Biochemist: The target is a KTSC domain-containing protein from Fistulifera.

Target sequence: MKIINISISEELECIDIENGTVDVSVELSDGYTYKLRFATPKYIEFLIDKEKMDYYRPSYPFNFVSKLTREVIEQGVKDLLKYDAYWLKVYHFAGSLGMIDKSTFDKLKTNHSKEKLNDLDD

Starting minibinder: GMSMKEIIKKIKELRKRVKKIFKEMTKLMKEYEKEEKKNGKESPKAKELKEKLKNLLFELIDIQDEIVKLVMKLRQ

Modelled complex:
């Protein structure tokens, strides 16, 4: 699976690249365009402080980066090409369907925990 | 039990299934977006399409879990 095009929803020079979020459209060699969401961890802290919340529940899965630069975003997209872009596609579909409710999140978390169980066996 | 060759063959079959599911999800997602735009999220057709997409996403998660289990058998 190869990247054909990456389009970012915002002009990166016009945003706070250390405290923000952008949508990223990724065209892959299968001819389909996928949507990913990138954010800095500071953005989540900012939202929690601004809204005076004890927790934040996203409506679309985040891919966290240190800075919202094109170089960092492109590297994050490249890392998501592993396993025929499985997680790239999962994030796209889960986000697009709004499937970040409690039951859906618990199912996704369980599968990640099984990957962690391999680490625990070590 | 399965031989190493049988495990590798099963993993390949599951990965082909994942590709087919993603293609079907792409098709259904386009239909869902058209239906939602025309008749809204609460239309019976939009609800049916969303439920189909949810079930396919859960199937993908289950298939990935099975692939991980088979890969672990290859390491033994």
């Amino acid at each position: 699976m190869k990247i054909i095009n990456i389009s970012i929803s915002e002009e990166l020079e016009c945003i706070d690249i250390e405290n923000g979020t952008v949508d990223v459209s990724v065209e892959l060699s299968d001819g389909y365009t996928y949507k990913l969401r990138f954010a800095t961890p500071k953005y989540i802290e900012f939202l929690i402080d601004k809204e005076k919340m004890d927790y934040y529940r996203p409506s679309y899965p985040f891919n966290f980066v240190s800075k919202l630069t094109r170089e960092v975003i492109e590297q994050g997209v490249k890392d998501l090409l592993k396993y025929d872009a499985y997680w790239l596609k999962v994030y796209h579909f889960a986000g697009s369907l709004g499937m970040i409710d409690k039951s859906t999140f618990d199912k996704l978390k369980t599968n990640h925990s099984k990957e962690k169980l391999n680490d625990l066996d070590d | 039990g399965m031989s190493m060759k049988e495990i590798i063959k099963k993993i390949k079959e599951l990965r082909k299934r994942v590709k087919k599911i993603f293609k079907e999800m792409t098709k259904l997602m386009k239909e869902y977006e058209k239906e939602e735009k025309k008749n809204g999220k609460e239309s019976p057709k939009a609800k049916e399409l969303k439920e189909k997409l949810k079930n396919l996403l859960f199937e993908l998660i289950d298939i990935q879990d099975e692939i991980v289990k088979l890969v672990m058998k290859l390491r033994q």

All structures and binding changes here are computed predictions, not experimental observations.

What happens when the binder takes V18R and K50W?

Structural biologist: That variant comes out behind in the prediction, so the starting design remains the template, the best so far and the basis for the next variant. In helix 1, R18 lies against target Y86 as valine does. In helix 2, W50 keeps lysine's contact and hydrogen bond with target L97 and adds target M99. However, the binder shifts and its L60 loses a backbone hydrogen bond to target Y86. Either larger side chain could be responsible.

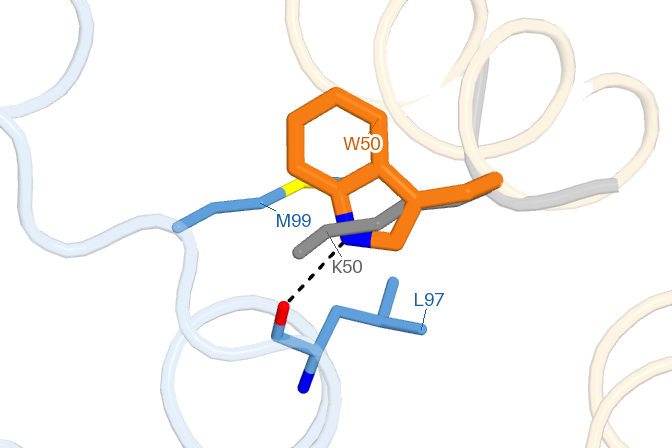
K50W beside target L97 and M99, with the old side chain gray, the new one orange and target residues blue. The close-ups each come from a single predicted structure, whose polar contacts are dashed; only those that persist from model to model count as bonds in the text.

Biochemist: What about F58T with I61L?

Structural biologist: The pair is predicted to be helpful and joins the template. In helix 2, F58 rests on target M99, T104 and K107, whereas threonine only grazes M99. Position 61 trades target L108 for W87 and K107, and the binder repositions. Shedding the ring may let leucine settle against the tryptophan, but neither substitution is tested alone.

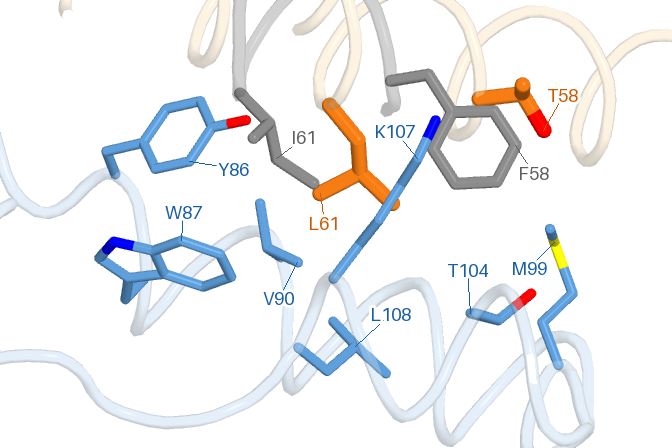
F58T and I61L among target residues including W87, M99, T104, K107 and L108.

Biochemist: How does M25D fare?

Structural biologist: It is a far poorer predicted binder. M25, in helix 1, leans on target F93, and with aspartate there is no reliable bound arrangement. Burying a negative charge against that ring is probably costly.

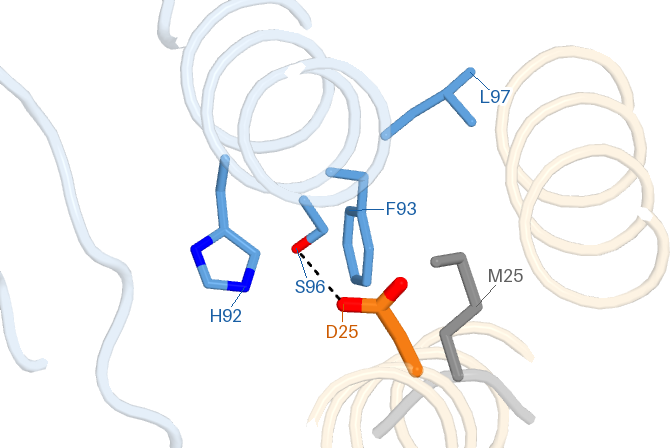
M25D with target H92, F93, S96 and L97.

Biochemist: And K19R together with L57I?

Structural biologist: They are predicted to be harmful. In helix 1, R19 makes fuller contact with target D84 than lysine does. In helix 2, I57 keeps leucine's target partners F93, A94 and M99 and adds L97. These gains don't explain the decline, though isoleucine's branch near the backbone generally suits helices less well.

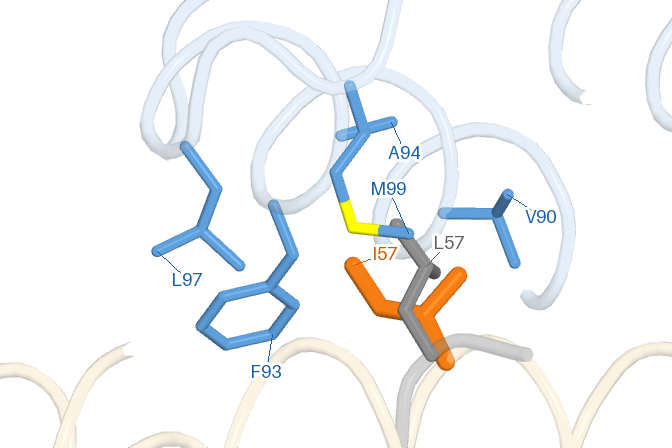
L57I with target V90, F93, A94, L97 and M99.

Biochemist: What do V68T and V71E do?

Structural biologist: The variant comes out far behind in the prediction. Both helix 2 valines are peripheral: V68 skims target K114, L117 and N118, and V71 skims L117. Yet the variant cannot be placed on the target with any certainty. Such light contacts hardly explain that; the added polarity may disturb the binder's own packing.

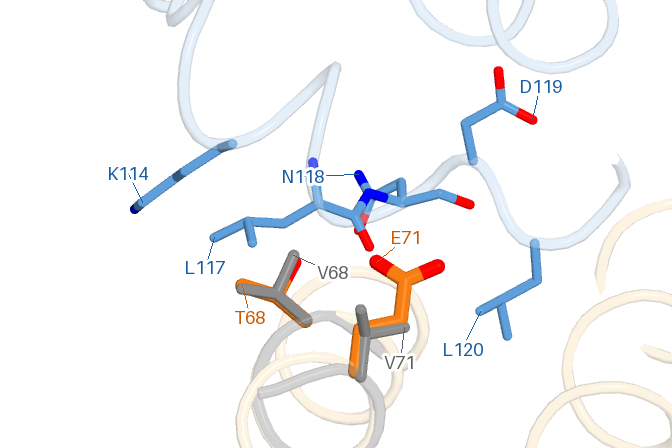
V68T and V71E overlaid on the template's pose, near target K114, L117 and N118.

Biochemist: Suppose the substitutions are R15K and M72Q.

Structural biologist: They are predicted to be harmless but bring no gain, so the template stays. Neither R15 in helix 1 nor M72 in helix 2 has a consistent target partner. K15 just brushes target L120, and Q72 remains unengaged. Binder L61 gains target L108 and a backbone hydrogen bond to target N111, while binder L57 loses target M99, perhaps an even trade.

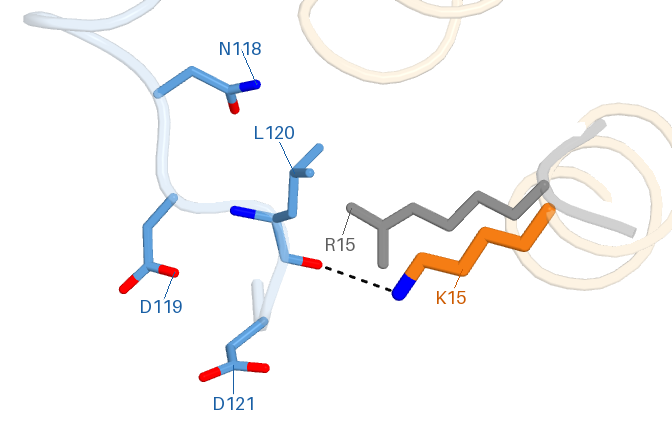
R15K with target N118, D119, L120 and D121.

Biochemist: What is the result of M25Y?

Structural biologist: It is predicted to be very harmful. Methionine's contact with target F93 gives way to an uncertain binding mode. Since aspartate and tyrosine both do badly, this spot probably needs a flexible, nonpolar side chain of moderate size.

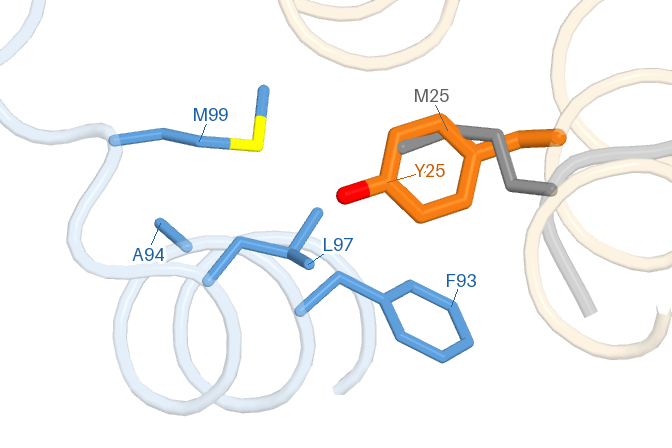
M25Y with target F93, A94, L97 and M99.

Biochemist: And L53G?

Structural biologist: That makes a poorer predicted binder. L53, in helix 2, nestles against target L97, which glycine scarcely reaches. Binder L57 picks up that residue, but binder L60 loses its hydrogen bond to target Y86, and binder L61 leaves target W87. Glycine removes nonpolar surface and may also loosen the helix.

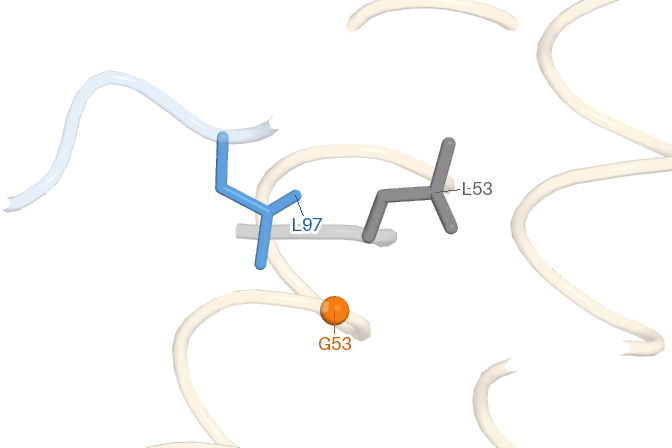
L53G beside target L97.

Biochemist: Where does L57K land?

Structural biologist: Far behind the template in the prediction. L57 sits on a hydrophobic patch formed by target F93, A94 and M99, and the lysine variant yields no trustworthy complex. The patch likely offers nothing to compensate a buried charge.

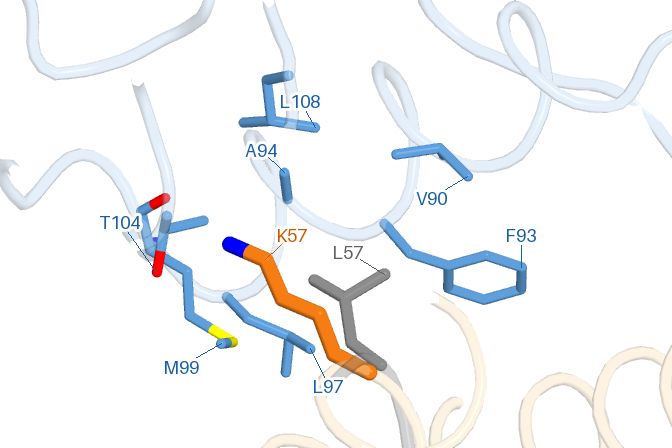
L57K overlaid on the template's pose, among target residues including F93, A94 and M99.

Biochemist: Does V71I change anything?

Structural biologist: The prediction puts it about level, and it is not kept. Valine's faint contact with target L117 disappears with isoleucine, suggesting that it contributes little.

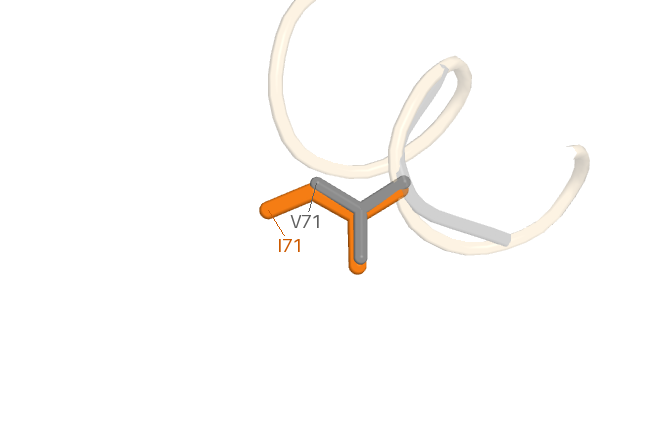
V71I with the old binder overlaid on the new pose and no target residue near enough to draw.

Biochemist: How about Q64L?

Structural biologist: It is predicted to be harmful. Both side chains meet target Y86 from helix 2, but with leucine, binder L60 loses its hydrogen bond to that tyrosine and binder L61 loses target W87, while binder L57 gains target L97. Glutamine may hold this region in better alignment, so extra hydrophobicity is no automatic benefit.

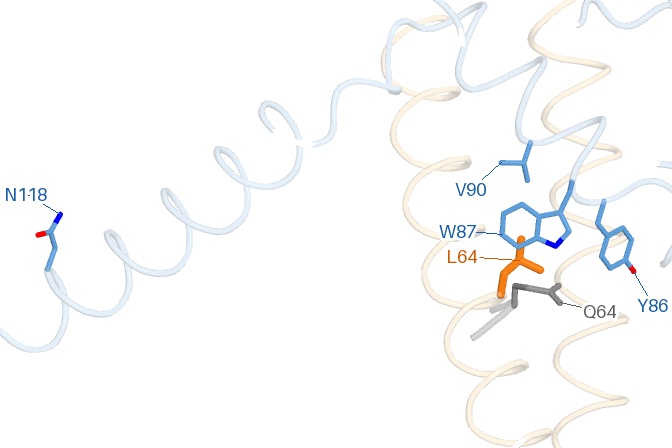
Q64L with target Y86, W87, V90 and N118.

Biochemist: And V71F combined with R75L?

Structural biologist: The combination is a poorer predicted binder. V71 and R75, near the end of helix 2, lightly touch target L117. Neither replacement finds a lasting partner, and the binder moves. The new nonpolar surface apparently goes unused, though the cost cannot be assigned to either substitution.

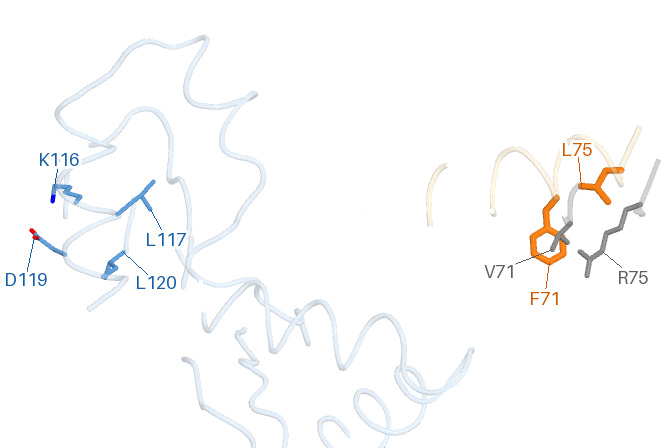
V71F and R75L with target K116, L117, D119 and L120.

Biochemist: What does T26H do?

Structural biologist: It comes out ahead in the prediction and becomes the template. From helix 1, threonine reaches only target Y32. Histidine keeps that contact, adds target Y34 and F93, and hydrogen-bonds to Y34. A flat, polar ring plausibly suits this cluster of aromatic side chains.

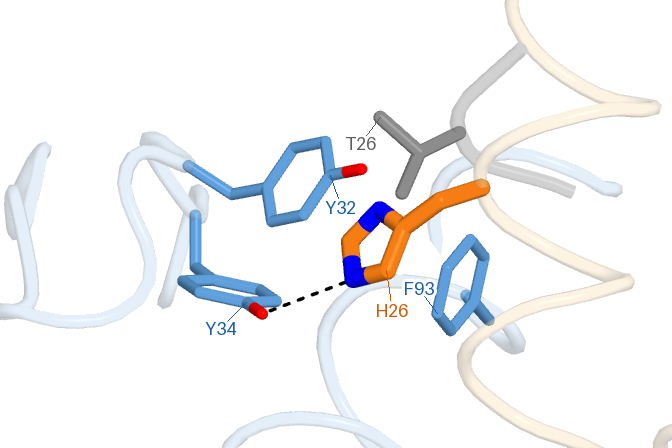
T26H with target Y32, Y34 and F93.

Biochemist: What follows from F22R and L60Q?

Structural biologist: A much poorer predicted binder. In the template, F22 in helix 1 spans target Y86, K89 and F93, while L60 in helix 2 presses on Y86 and makes a backbone hydrogen bond to it. The variant has no dependable placement. Polar replacements probably strip the hydrophobic cover from these rings, though their separate effects are unknown.

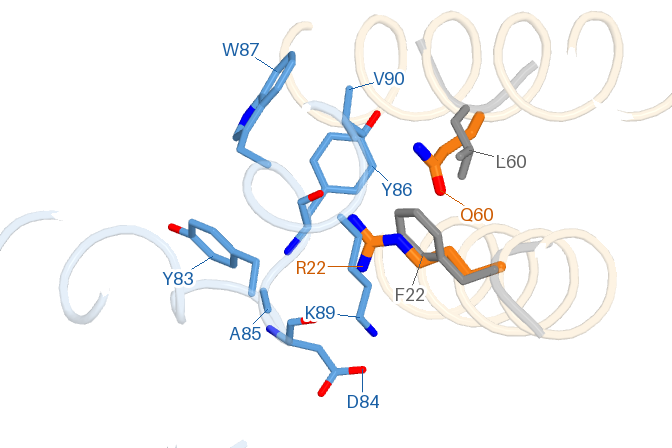
F22R and L60Q overlaid on the template's pose, near target Y86, W87, K89 and V90.

Biochemist: How does H26V compare?

Structural biologist: It is predicted to be harmless, with no advantage, so histidine stays. Valine retains target Y32 but gives up Y34 and F93, hydrogen bond included. As the binder shifts, its K30 meets target Y32, its E33 hydrogen-bonds to that tyrosine, and target L97 gains binder K54 while losing binder M29. These contacts may compensate, so histidine's hydrogen bond does not appear essential.

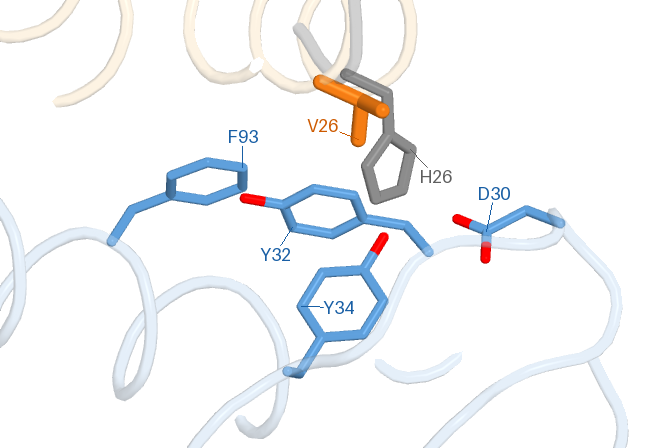
H26V with target D30, Y32, Y34 and F93.

Biochemist: And L53M?

Structural biologist: Predicted binding is about unchanged, and the template keeps leucine. Methionine lies against target L97 just as leucine does. Considering glycine's result, the position seems to need nonpolar bulk more than one exact shape.

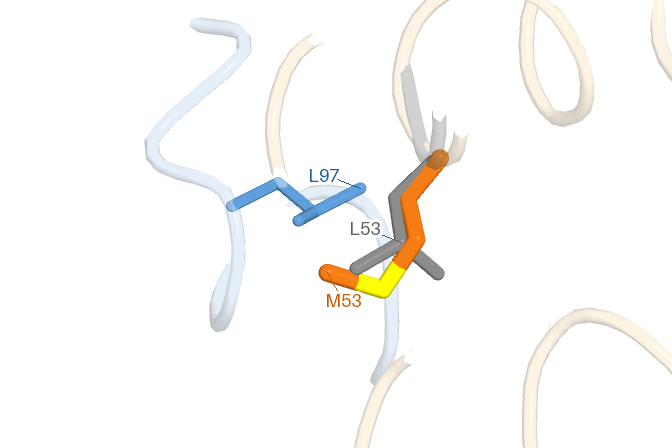
L53M beside target L97, with the old binder overlaid on the new pose.

Biochemist: Which design is best overall?

Structural biologist: The one carrying T26H, F58T and I61L. It is a far better predicted binder than the starting design, and its interface is modelled with confidence.

Final sequence: GMSMKEIIKKIKELRKRVKKIFKEMHKLMKEYEKEEKKNGKESPKAKELKEKLKNLLTELLDIQDEIVKLVMKLRQ

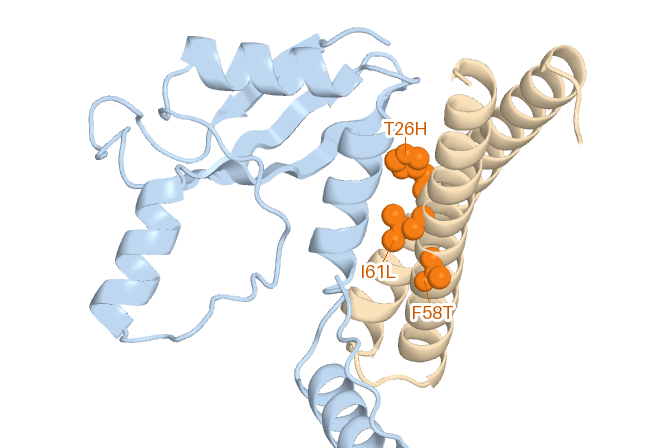
The final complex, with the target pale blue, the binder pale orange and the side chains from T26H, F58T and I61L as orange spheres.

Biochemist: So what does this target want from a binder?

Structural biologist: The predictions favor two helices presenting a largely nonpolar face to the target's helical stretch from Y86 to L97. Binder V18, F22, L60 and Q64 surround target Y86, and binder L61 meets target W87. Binder F22, M25, M29 and L57 cover target F93, while binder M29, K50 and L53 flank target L97. At the edge, binder K54 touches target M99 and forms a salt bridge with target D101.

On the binder, they favor methionine at 25, leucine at 57, leucine or methionine at 53, glutamine over leucine at 64, and threonine at 58 paired with leucine at 61. Histidine or valine serves at 26, facing target Y32. They disfavor aspartate or tyrosine at 25, lysine at 57, glycine at 53, and paired polar replacements at 22 and 60 or at 68 and 71. Added bulk or extra contacts alone do not ensure better predicted binding.